The target is a DUF952 domain-containing protein: MSESRRVPERAGGAPAERIYHLTTPGEWAAATAEGAYRFSTRDRTLEEVGFVHCGHREQVLEVAERLYADSAELVLLVIDPGRLGSRVREENLEGGTELYPHVYGPLDLAAVTEAIPIRRESSGPFRLPADL

The starting antibody Fv, with heavy (H:) and light (L:) chains each numbered sequentially, is: VH: QVQLQQWGAGLLKPSETLSLTCGVYGESISDYDWSWVRQPPGKRLEWIGEITKDGRTYYHPSLKSRVTISLDMSKNQFSLNLTSVTAADTAVYFCARLHSLEEEEDQPWGQGTLVTVSS VL: DIQMTQSPSFVSASVGDRVTITCRASQGLHIRLAWYQQKPGKAPKLVIYAASNLLSGVPSRFSGSGSGTEFTLTISSLQPEDFATYYCQHDSNYISFGQGTKLEIK

Predicted complex (target, then binder):
């Protein structure tokens, strides 16, 4: 299956729709110490995957429960794609039906406008901040 | 049938600006991203840069300080300017559509323009 | 920059031979890899897109495989028109080409 998956990007110059990335406290600490974020999906690096796997707001909780079911705490990165030096592509490379924003390069820390700890209650689901 | 045709001056002196234009026929330039590629005689293909359908540019880092790629939506054309040329810029220059995930039904490359920079 | 290394740089082969060309990337590309054929004096032509998809109109003797950092182009039974230079190309953040593999008649 290799049907084109490119979705037209938003017009340049418009206020950037934010994109989101779930990471661990350890990965985020390492990124802030190094000055750039070079991870991707859980336990995979940018160099291994080729892009940082991001999501839209409505996709965040599903990804958290699918990939991080055994985690109690994550860090949600809120990203302004207009501040990224790397190309963002809306694509489906995983075989599902949804498109996800993929960042083809490291996340510039200046583009990460918030790094929000998110936690699950004992045995409960993750919750997003109300003002997100 | 998509066809790319390119034109511009092919003989330059050192320090001049290379200026090439690519016309797109059979589809709208606003639907795709477009690249310039060059090939020095006997050497590999070198990507120069790309302009997206919404006007954002991406340039090879080694050329970024000298290169400008522009769209002209009203003429359905895109262009390459490369400043301060030297003999090392002698090559055949191509305009092209380069997307590894997209099927291309026609030849998405221009015919090529030999640009010679005298020494 | 993502470095693209093709192997071998030259192949000397006969009509009817099977030829395999490899392309290695310094970083993962997922399936963002294309193969091009170029004959002297001509613009390159796309053969394979998305690592393994054969472009319409390209003979079925061509095939591509791989993902991540290792990719191959295979021609199962060479024909006279297949003698050319072959390039791999990625389009992740920047675009770059391998150094090429020249396929010559033995």
């Amino acid at each position: 299956m290799s049907e084109s998956r490119r979705v037209p990007e938003r017009a340049g110059g418009a206020p950037a729709e934010r994109i989101y990335h779930l990471t661990t406290p350890g990965e985020w600490a390492a990124a802030t110490a190094e000055g750039a974020y070079r991870f991707s999906t859980r336990d995979r690096t940018l160099e291994e995957v080729g892009f940082v796997h991001c999501g839209h707001r409505e996709q965040v909780l599903e990804v958290a429960e699918r990939l991080y079911a055994d985690s109690a705490e994550l860090v949600l990165l809120v990203i302004d794609p207009g501040r990224l030096g790397s190309r963002v592509r809306e694509e489906n490379l995983e075989g599902g039906t949804e498109l996800y924003p993929h960042v083809y390069g490291p996340l510039d820390l200046a583009a990460v406008t918030e790094a929000i700890p998110i936690r699950r209650e004992s045995s409960g689901p993750f919750r997003l901040p109300a003002d997100l | 049938q998509v066809q790319l045709q390119q034109w511009g001056a092919g003989l330059l002196k050192p320090s001049e600006t290379l200026s090439l234009t690519c016309g797109v026929y059979g589809e709208s330039i606003s639907d795709y991203d477009w690249s310039w590629v060059r090939q020095p005689p006997g050497k590999r293909l070198e990507w120069i840069g790309e302009i997206t359908k919404d006007g954002r540019t991406y340039y090879h880092p080694s050329l970024k300080s000298r290169v400008t790629i522009s769209l002209d939506m009203s003429k359905n054309q895109f262009s390459l300017n490369l400043t301060s040329v030297t003999a090392a810029d002698t090559a055949v220059y191509f305009c092209a559509r380069l997307h590894s995930l997209e099927e291309e039904e026609d030849q998405p490359w221009g015919q090529g323009t030999l640009v010679t920079v005298s020494s | 920059d993502i470095q693209m290394t093709q192997s071998p740089s030259f192949v000397s082969a006969s009509v009817g031979d099977r030829v395999t060309i490899t392309c290695r990337a310094s970083q993962g590309l997922h399936i963002r890899l294309a193969w091009y054929q170029q004959k002297p004096g001509k613009a390159p032509k796309l053969v394979i897109y998305a690592a393994s998809n054969l472009l319409s109109g390209v003979p079925s003797r061509f095939s591509g495989s791989g993902s991540g950092t290792e990719f191959t182009l295979t021609i199962s039974s060479l024909q006279p028109e297949d003698f050319a230079t072959y390039y791999c190309q990625h389009d992740s953040n920047y675009i770059s080409f391998g150094q090429g593999t020249k396929l010559e008649i033995k």

All structures and outcomes described here are computed predictions, not laboratory measurements.

Step 1. If tryptophan is introduced in place of H:Tyr58, in CDR-H2, the predicted verdict for binding is improvement. The tyrosine has no stable partner, whereas the larger indole grazes target Arg87 in a shifted pose. So light a contact hardly explains the gain, which may owe more to the repositioning. This variant becomes the parent, the design on which further mutations are made.

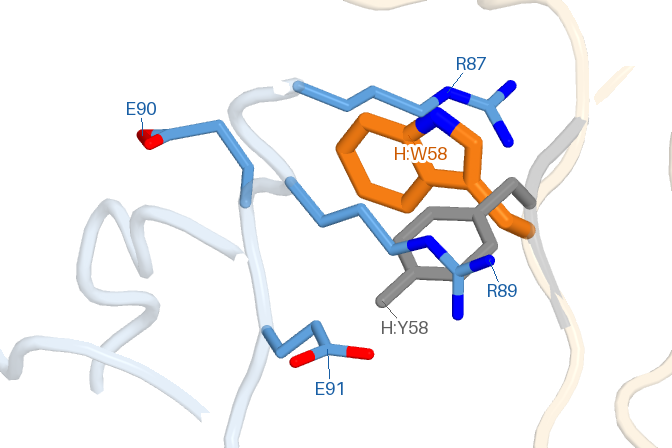
Tryptophan (orange) in place of H:Tyr58 (gray), with target Arg87, Arg89, Glu90 and Glu91 (blue) and the old binder overlaid on the new pose. Dashes in these pictures mark polar contacts in a single prediction; the text follows the consensus of the predictions, so the two can differ.

Step 2. Against the parent, the variant with threonine in place of L:Ser92, in CDR-L3, loses on predicted affinity. The serine brushes target Arg87, while the threonine rests against target Tyr104. The pose shifts and L:Asn93 loses its backbone hydrogen bond to target Arg87, apparently a poor exchange. The serine stays.

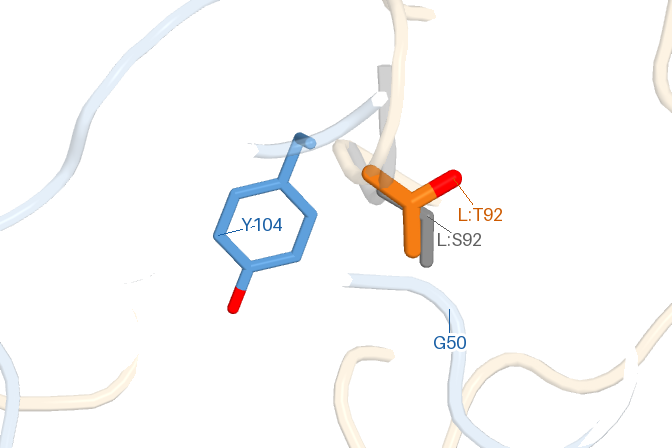
Threonine in place of L:Ser92, with target Gly50 and Tyr104.

Step 3. When it comes to serine in place of H:Asp33, isoleucine in place of H:Thr52 and aspartate in place of L:Ile95, predicted binding gets much worse. None of the original residues holds a contact, and the variant cannot be placed reliably, so contacts offer no explanation. The parent stands.

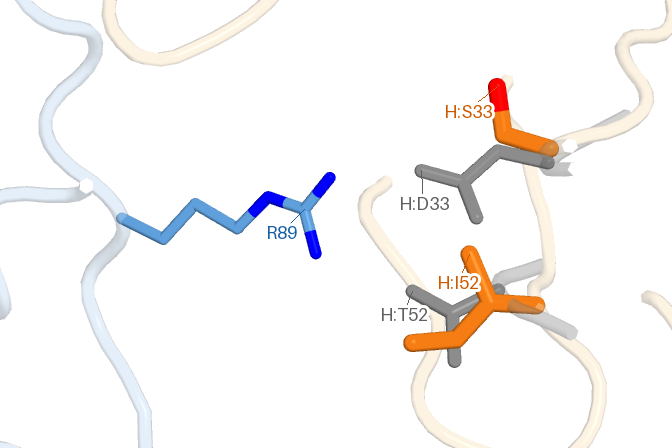
Serine in place of H:Asp33 and isoleucine in place of H:Thr52, overlaid on the parent's pose with target Arg89.

Step 4. If isoleucine is put in place of H:Arg56, in CDR-H2, binding is expected to be impaired. The arginine has no regular partner here, and the isoleucine only skims target Arg10 in a shifted pose, leaving the cause unclear. The arginine is kept.

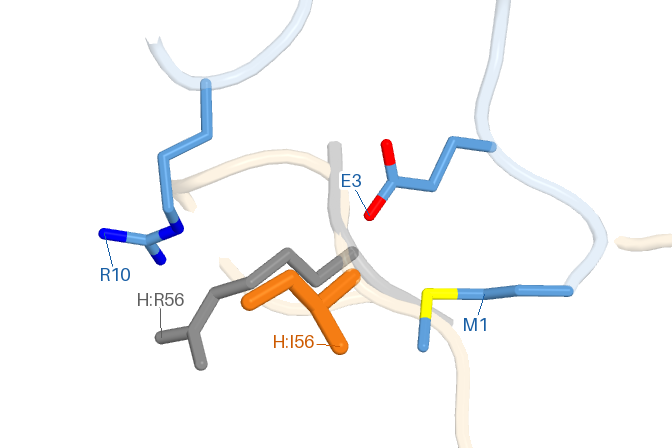
Isoleucine in place of H:Arg56, with target Met1, Glu3 and Arg10.

Step 5. Against the parent, the variant with glutamine in place of L:Leu29 and leucine in place of L:Ile95 loses heavily on modelled affinity and is dropped. Neither original residue engages the target steadily, and the new pose is uncertain. One or both may instead support the shape of the light-chain loops.

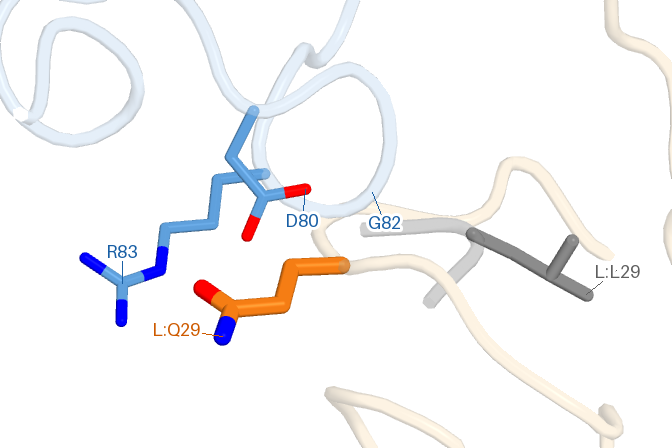
Glutamine in place of L:Leu29, overlaid on the parent's pose with target Asp80, Gly82 and Arg83.

Step 6. With valine in place of L:Leu29, serine in place of L:Asp91 and glycine in place of L:Ser92, predicted binding gets far worse. As the pose shifts, L:Val29 grazes target Val49, L:Ser91 brushes target Arg89 and Tyr104, and the L:Gly92 backbone hydrogen-bonds to target Arg89. Target Arg87 gains a salt bridge with H:Asp33 but loses its bond to the L:Asn93 backbone and its faint contacts with L:Asp91 and L:Ser92. New contacts seem unable to replace the hold of CDR-L3 on this arginine, and the parent remains.

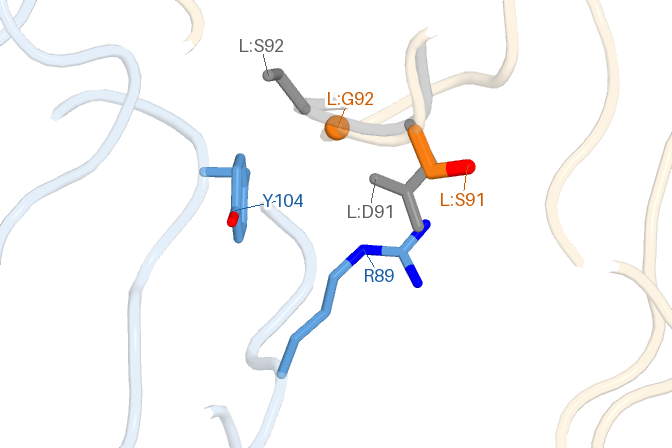
Glycine in place of L:Ser92 and serine in place of L:Asp91, with target Arg89 and Tyr104.

Step 7. If serine is introduced in place of L:Gly28, valine in place of L:Arg32 and histidine in place of L:Asn93, the computed verdict is severe impairment. Of the original residues, only L:Asn93 has a steady contact, its backbone bond to target Arg87. No trustworthy pose emerges to show which mutation is responsible, and all are discarded.

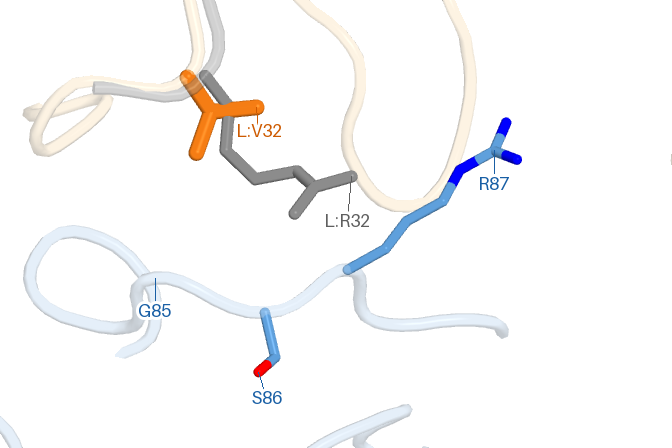
Valine in place of L:Arg32, overlaid on the parent's pose with target Gly85, Ser86 and Arg87.

Step 8. Against the parent, the variant with isoleucine in place of H:Arg56, phenylalanine in place of L:Leu29 and threonine in place of L:Ser92 loses badly on predicted affinity. Its placement is unresolved. The isoleucine and threonine are each unfavorable alone, so their costs may add, while the phenylalanine's share is unknown. None is retained.

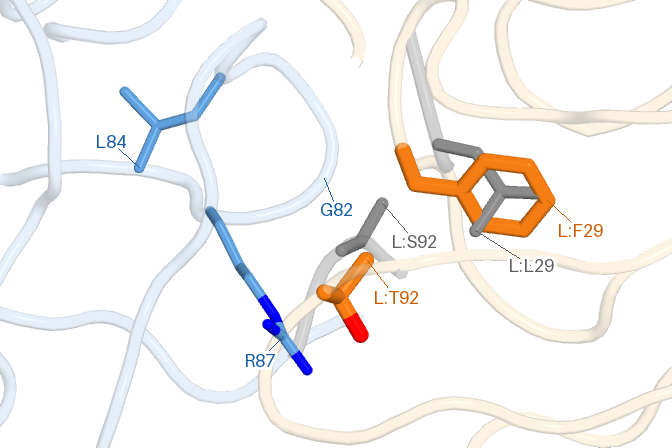
Threonine in place of L:Ser92 and phenylalanine in place of L:Leu29, overlaid on the parent's pose with target Gly82, Leu84 and Arg87.

Step 9. As for serine in place of H:Asp33, tryptophan in place of L:His30 and proline in place of L:Arg32, modelled binding gets much worse. The replaced residues lack stable contacts, and the variant has no dependable pose. Added bulk or a constrained backbone could distort CDR-L1, though neither is tested alone. The parent is unchanged.

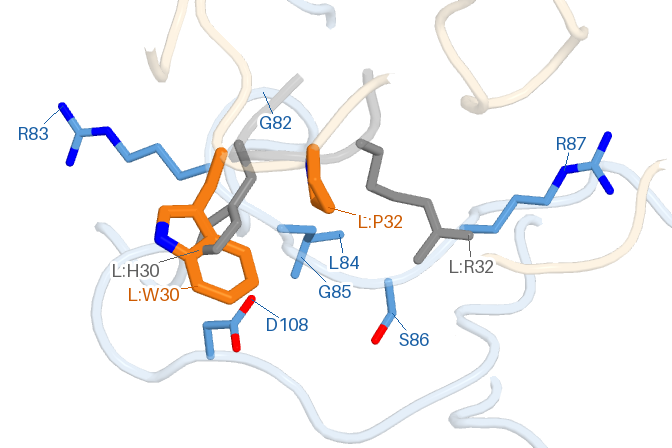
Tryptophan in place of L:His30 and proline in place of L:Arg32, overlaid on the parent's pose with target Gly82 through Arg87.

Step 10. If asparagine is put in place of H:Glu102, in CDR-H3, and leucine in place of L:Gly28, the prediction is impairment. Both positions gain partners: H:Asn102 hydrogen-bonds to the backbone of target Glu90, and L:Leu28 lies against target Val49. These contacts belong to a different, presumably poorer, pose, and the pair is set aside.

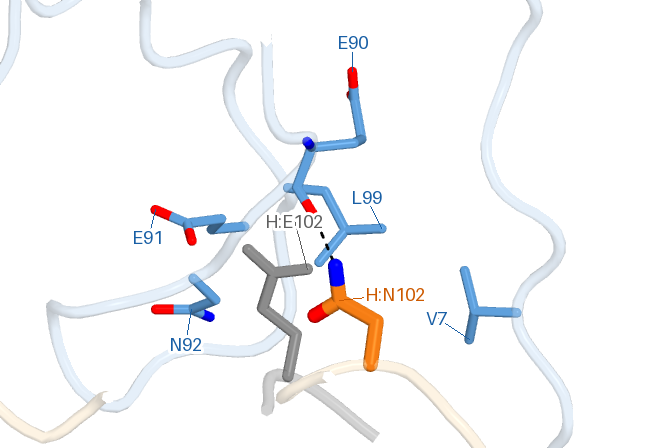
Asparagine in place of H:Glu102, with target Glu90, Glu91 and Asn92.

Step 11. Against the parent, the variant with glycine in place of H:Ser100, arginine in place of L:Ser92 and threonine in place of L:Tyr94 wins on predicted affinity. Where L:Ser92 only brushes target Arg87, L:Arg92 forms a salt bridge with target Glu17, packs against target Pro81 and Gly82, and hydrogen-bonds backbone to backbone with target Val88. In the shifted pose, L:Arg32 settles against target Arg87 and L:Thr94 newly grazes it, while H:Gly100 remains unengaged. The reach and charge of L:Arg92 offer a plausible explanation, but no variant isolates it. All three mutations pass into the new parent.

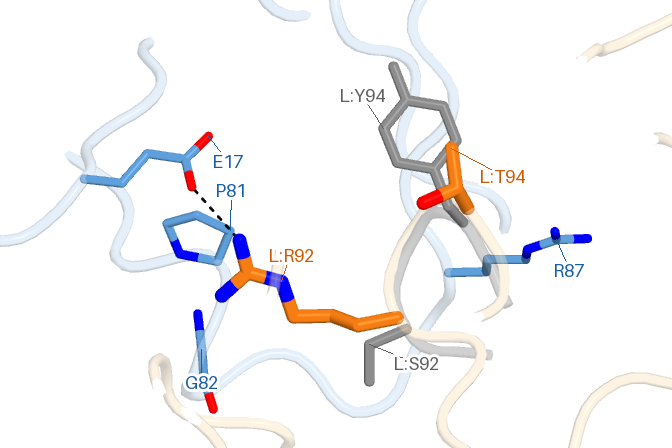
Arginine in place of L:Ser92 and threonine in place of L:Tyr94, with target Glu17, Pro81, Gly82 and Arg87.

Step 12. When it comes to leucine in place of H:Arg56, threonine in place of L:Gln27 and glutamine in place of L:Gly28, predicted binding gets far worse. In this parent, H:Arg56 forms a salt bridge with target Glu91, lies against target Leu93 and hydrogen-bonds to target Tyr104, despite the like charge of target Arg89 nearby. L:Gln27 and L:Gly28 lightly touch target Glu17 and Gly82, respectively. Leucine cannot supply the arginine's polar bonds, but without a reliable pose the loss cannot be apportioned. The parent stands.

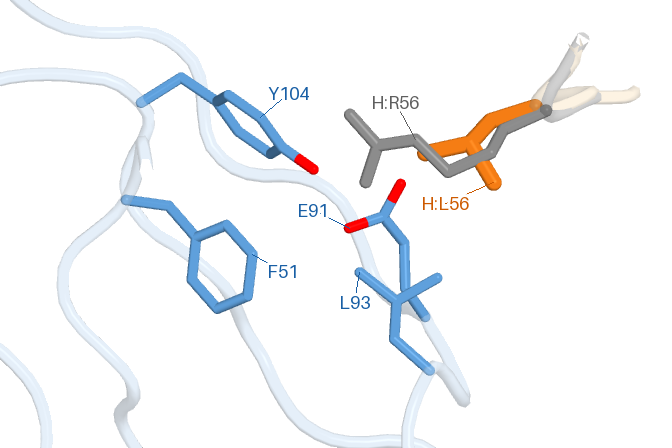
Leucine in place of H:Arg56, overlaid on the parent's pose with target Glu91, Leu93 and Tyr104.

Step 13. If serine alone is introduced in place of H:Arg56, the expected verdict is impairment. The salt bridge, packing and hydrogen bond give way to glancing contacts with target Arg89, Glu91 and Leu93. Serine is probably too short to span this patch, and the arginine stays.

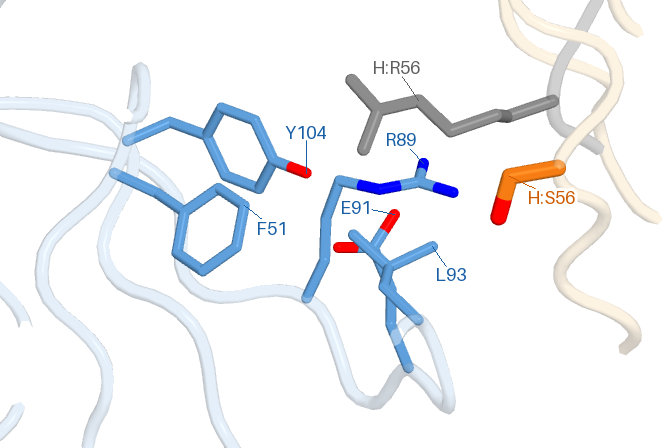
Serine in place of H:Arg56, with target Arg89, Glu91, Leu93 and Tyr104.

Step 14. Against the parent, the variant with proline in place of L:Gly28 loses on computed affinity. Proline presses against target Gly82, which the glycine only skims, so closer contact is no guarantee of benefit. CDR-L1 may need the flexibility or clearance of glycine, which is kept.

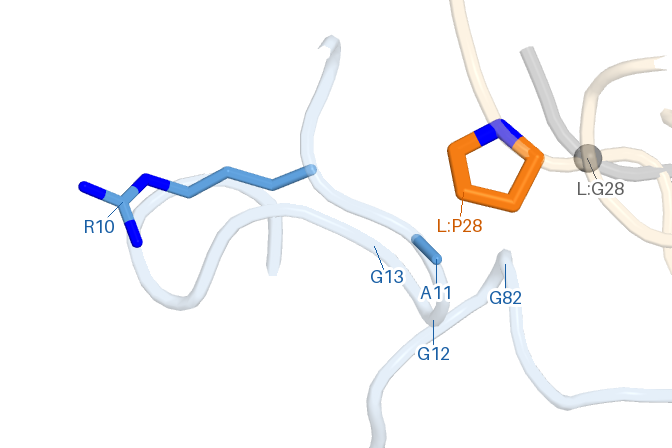
Proline in place of L:Gly28, with target Arg10 through Gly13 and Gly82.

Step 15. With serine in place of L:Gly28, predicted binding gets much worse. The serine packs against target Gly82 and hydrogen-bonds to its backbone, but L:Arg92 loses both its own packing there and its salt bridge with target Glu17. Even a small side chain seems able to displace a more valuable neighbor. The glycine again stays.

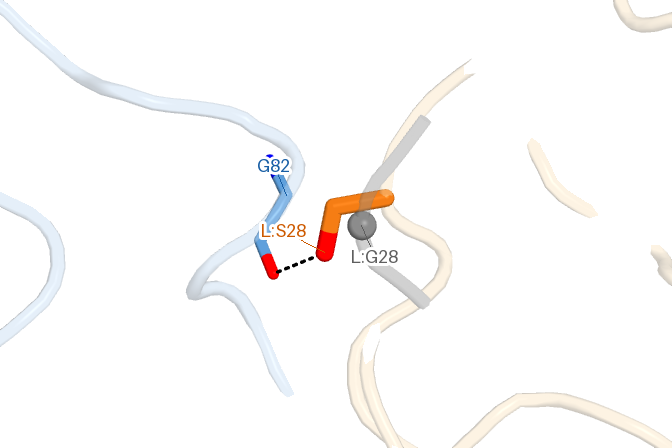
Serine in place of L:Gly28, with target Gly82.

Step 16. If glutamine is introduced in place of H:Glu102 and asparagine in place of L:Gln27, the predicted verdict is improvement. L:Gln27 merely grazes target Glu17, whereas the shorter L:Asn27 packs against it and forms a hydrogen bond. The heavy-chain mutation removes a negative charge, with no steady contact before or after. Either could contribute, and both enter the parent.

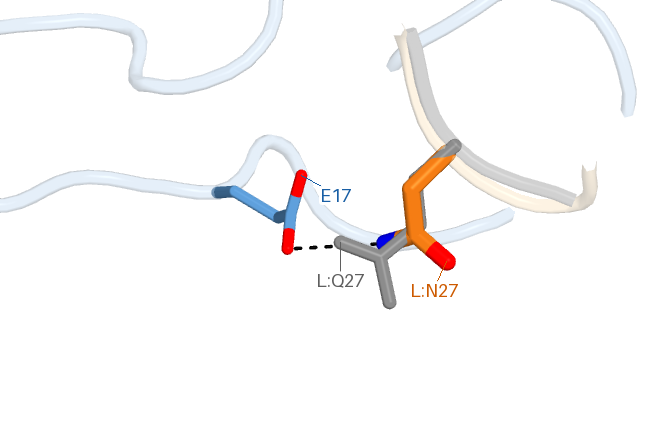
Asparagine in place of L:Gln27, with target Glu17.

Step 17. Against the parent, the variant with serine in place of H:Arg56 and proline in place of H:Asp106 loses on modelled affinity and is not kept. H:Ser56 gives up the packing against target Leu93 and the hydrogen bond to target Tyr104, echoing step 13. Neither H:Asp106 nor its replacement engages the target, and the proline's own effect is unknown.

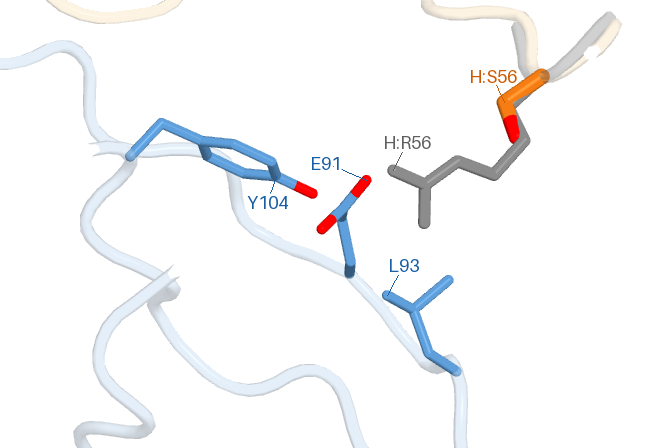
Serine in place of H:Arg56, with target Glu91, Leu93 and Tyr104.

The best design overall comes from step 16: VH: QVQLQQWGAGLLKPSETLSLTCGVYGESISDYDWSWVRQPPGKRLEWIGEITKDGRTWYHPSLKSRVTISLDMSKNQFSLNLTSVTAADTAVYFCARLHGLQEEEDQPWGQGTLVTVSS VL: DIQMTQSPSFVSASVGDRVTITCRASNGLHIRLAWYQQKPGKAPKLVIYAASNLLSGVPSRFSGSGSGTEFTLTISSLQPEDFATYYCQHDRNTISFGQGTKLEIK

It carries H:Trp58, H:Gly100, H:Gln102, L:Asn27, L:Arg92 and L:Thr94. It is predicted to bind far better than the starting design, with moderate confidence in the modelled interface.

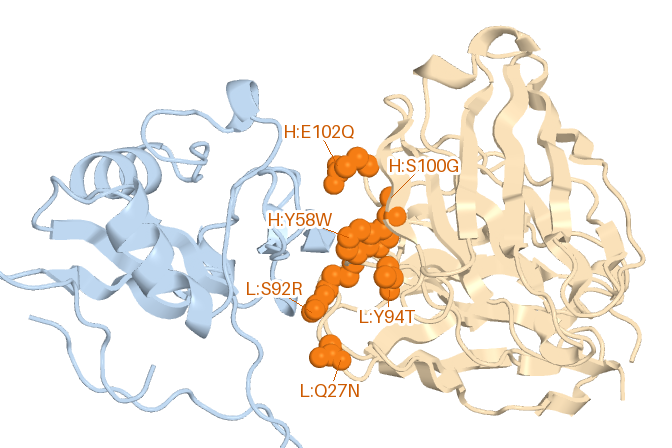
The whole final complex, with the target pale blue, the binder pale orange and side chains that differ from the start as orange spheres.

The predictions favor a light chain that follows the target from Pro81 to Val88, relying heavily on backbone hydrogen bonds. L:His30 bonds to target Gly82 and packs along target Arg83 to Gly85. L:Arg32 bonds to target Gly85 and rests on target Arg87, which the backbones of L:Asp91 and L:Asn93 also hold. Target Glu17 is suited by a long, positive side chain at L:92 and a short amide at L:27.

In the heavy chain, they favor an acid, H:Glu50, that pairs with target Arg87 and Arg89, and a large aromatic, H:Trp58, against target Arg89. H:Arg56 supplies the length and hydrogen-bond donor to engage target Leu93 and Tyr104. The predictions disfavor short or aliphatic replacements at H:56, giving up glycine at L:28, and new contacts gained at the expense of the light chain's bonds to target Glu17 or Arg87.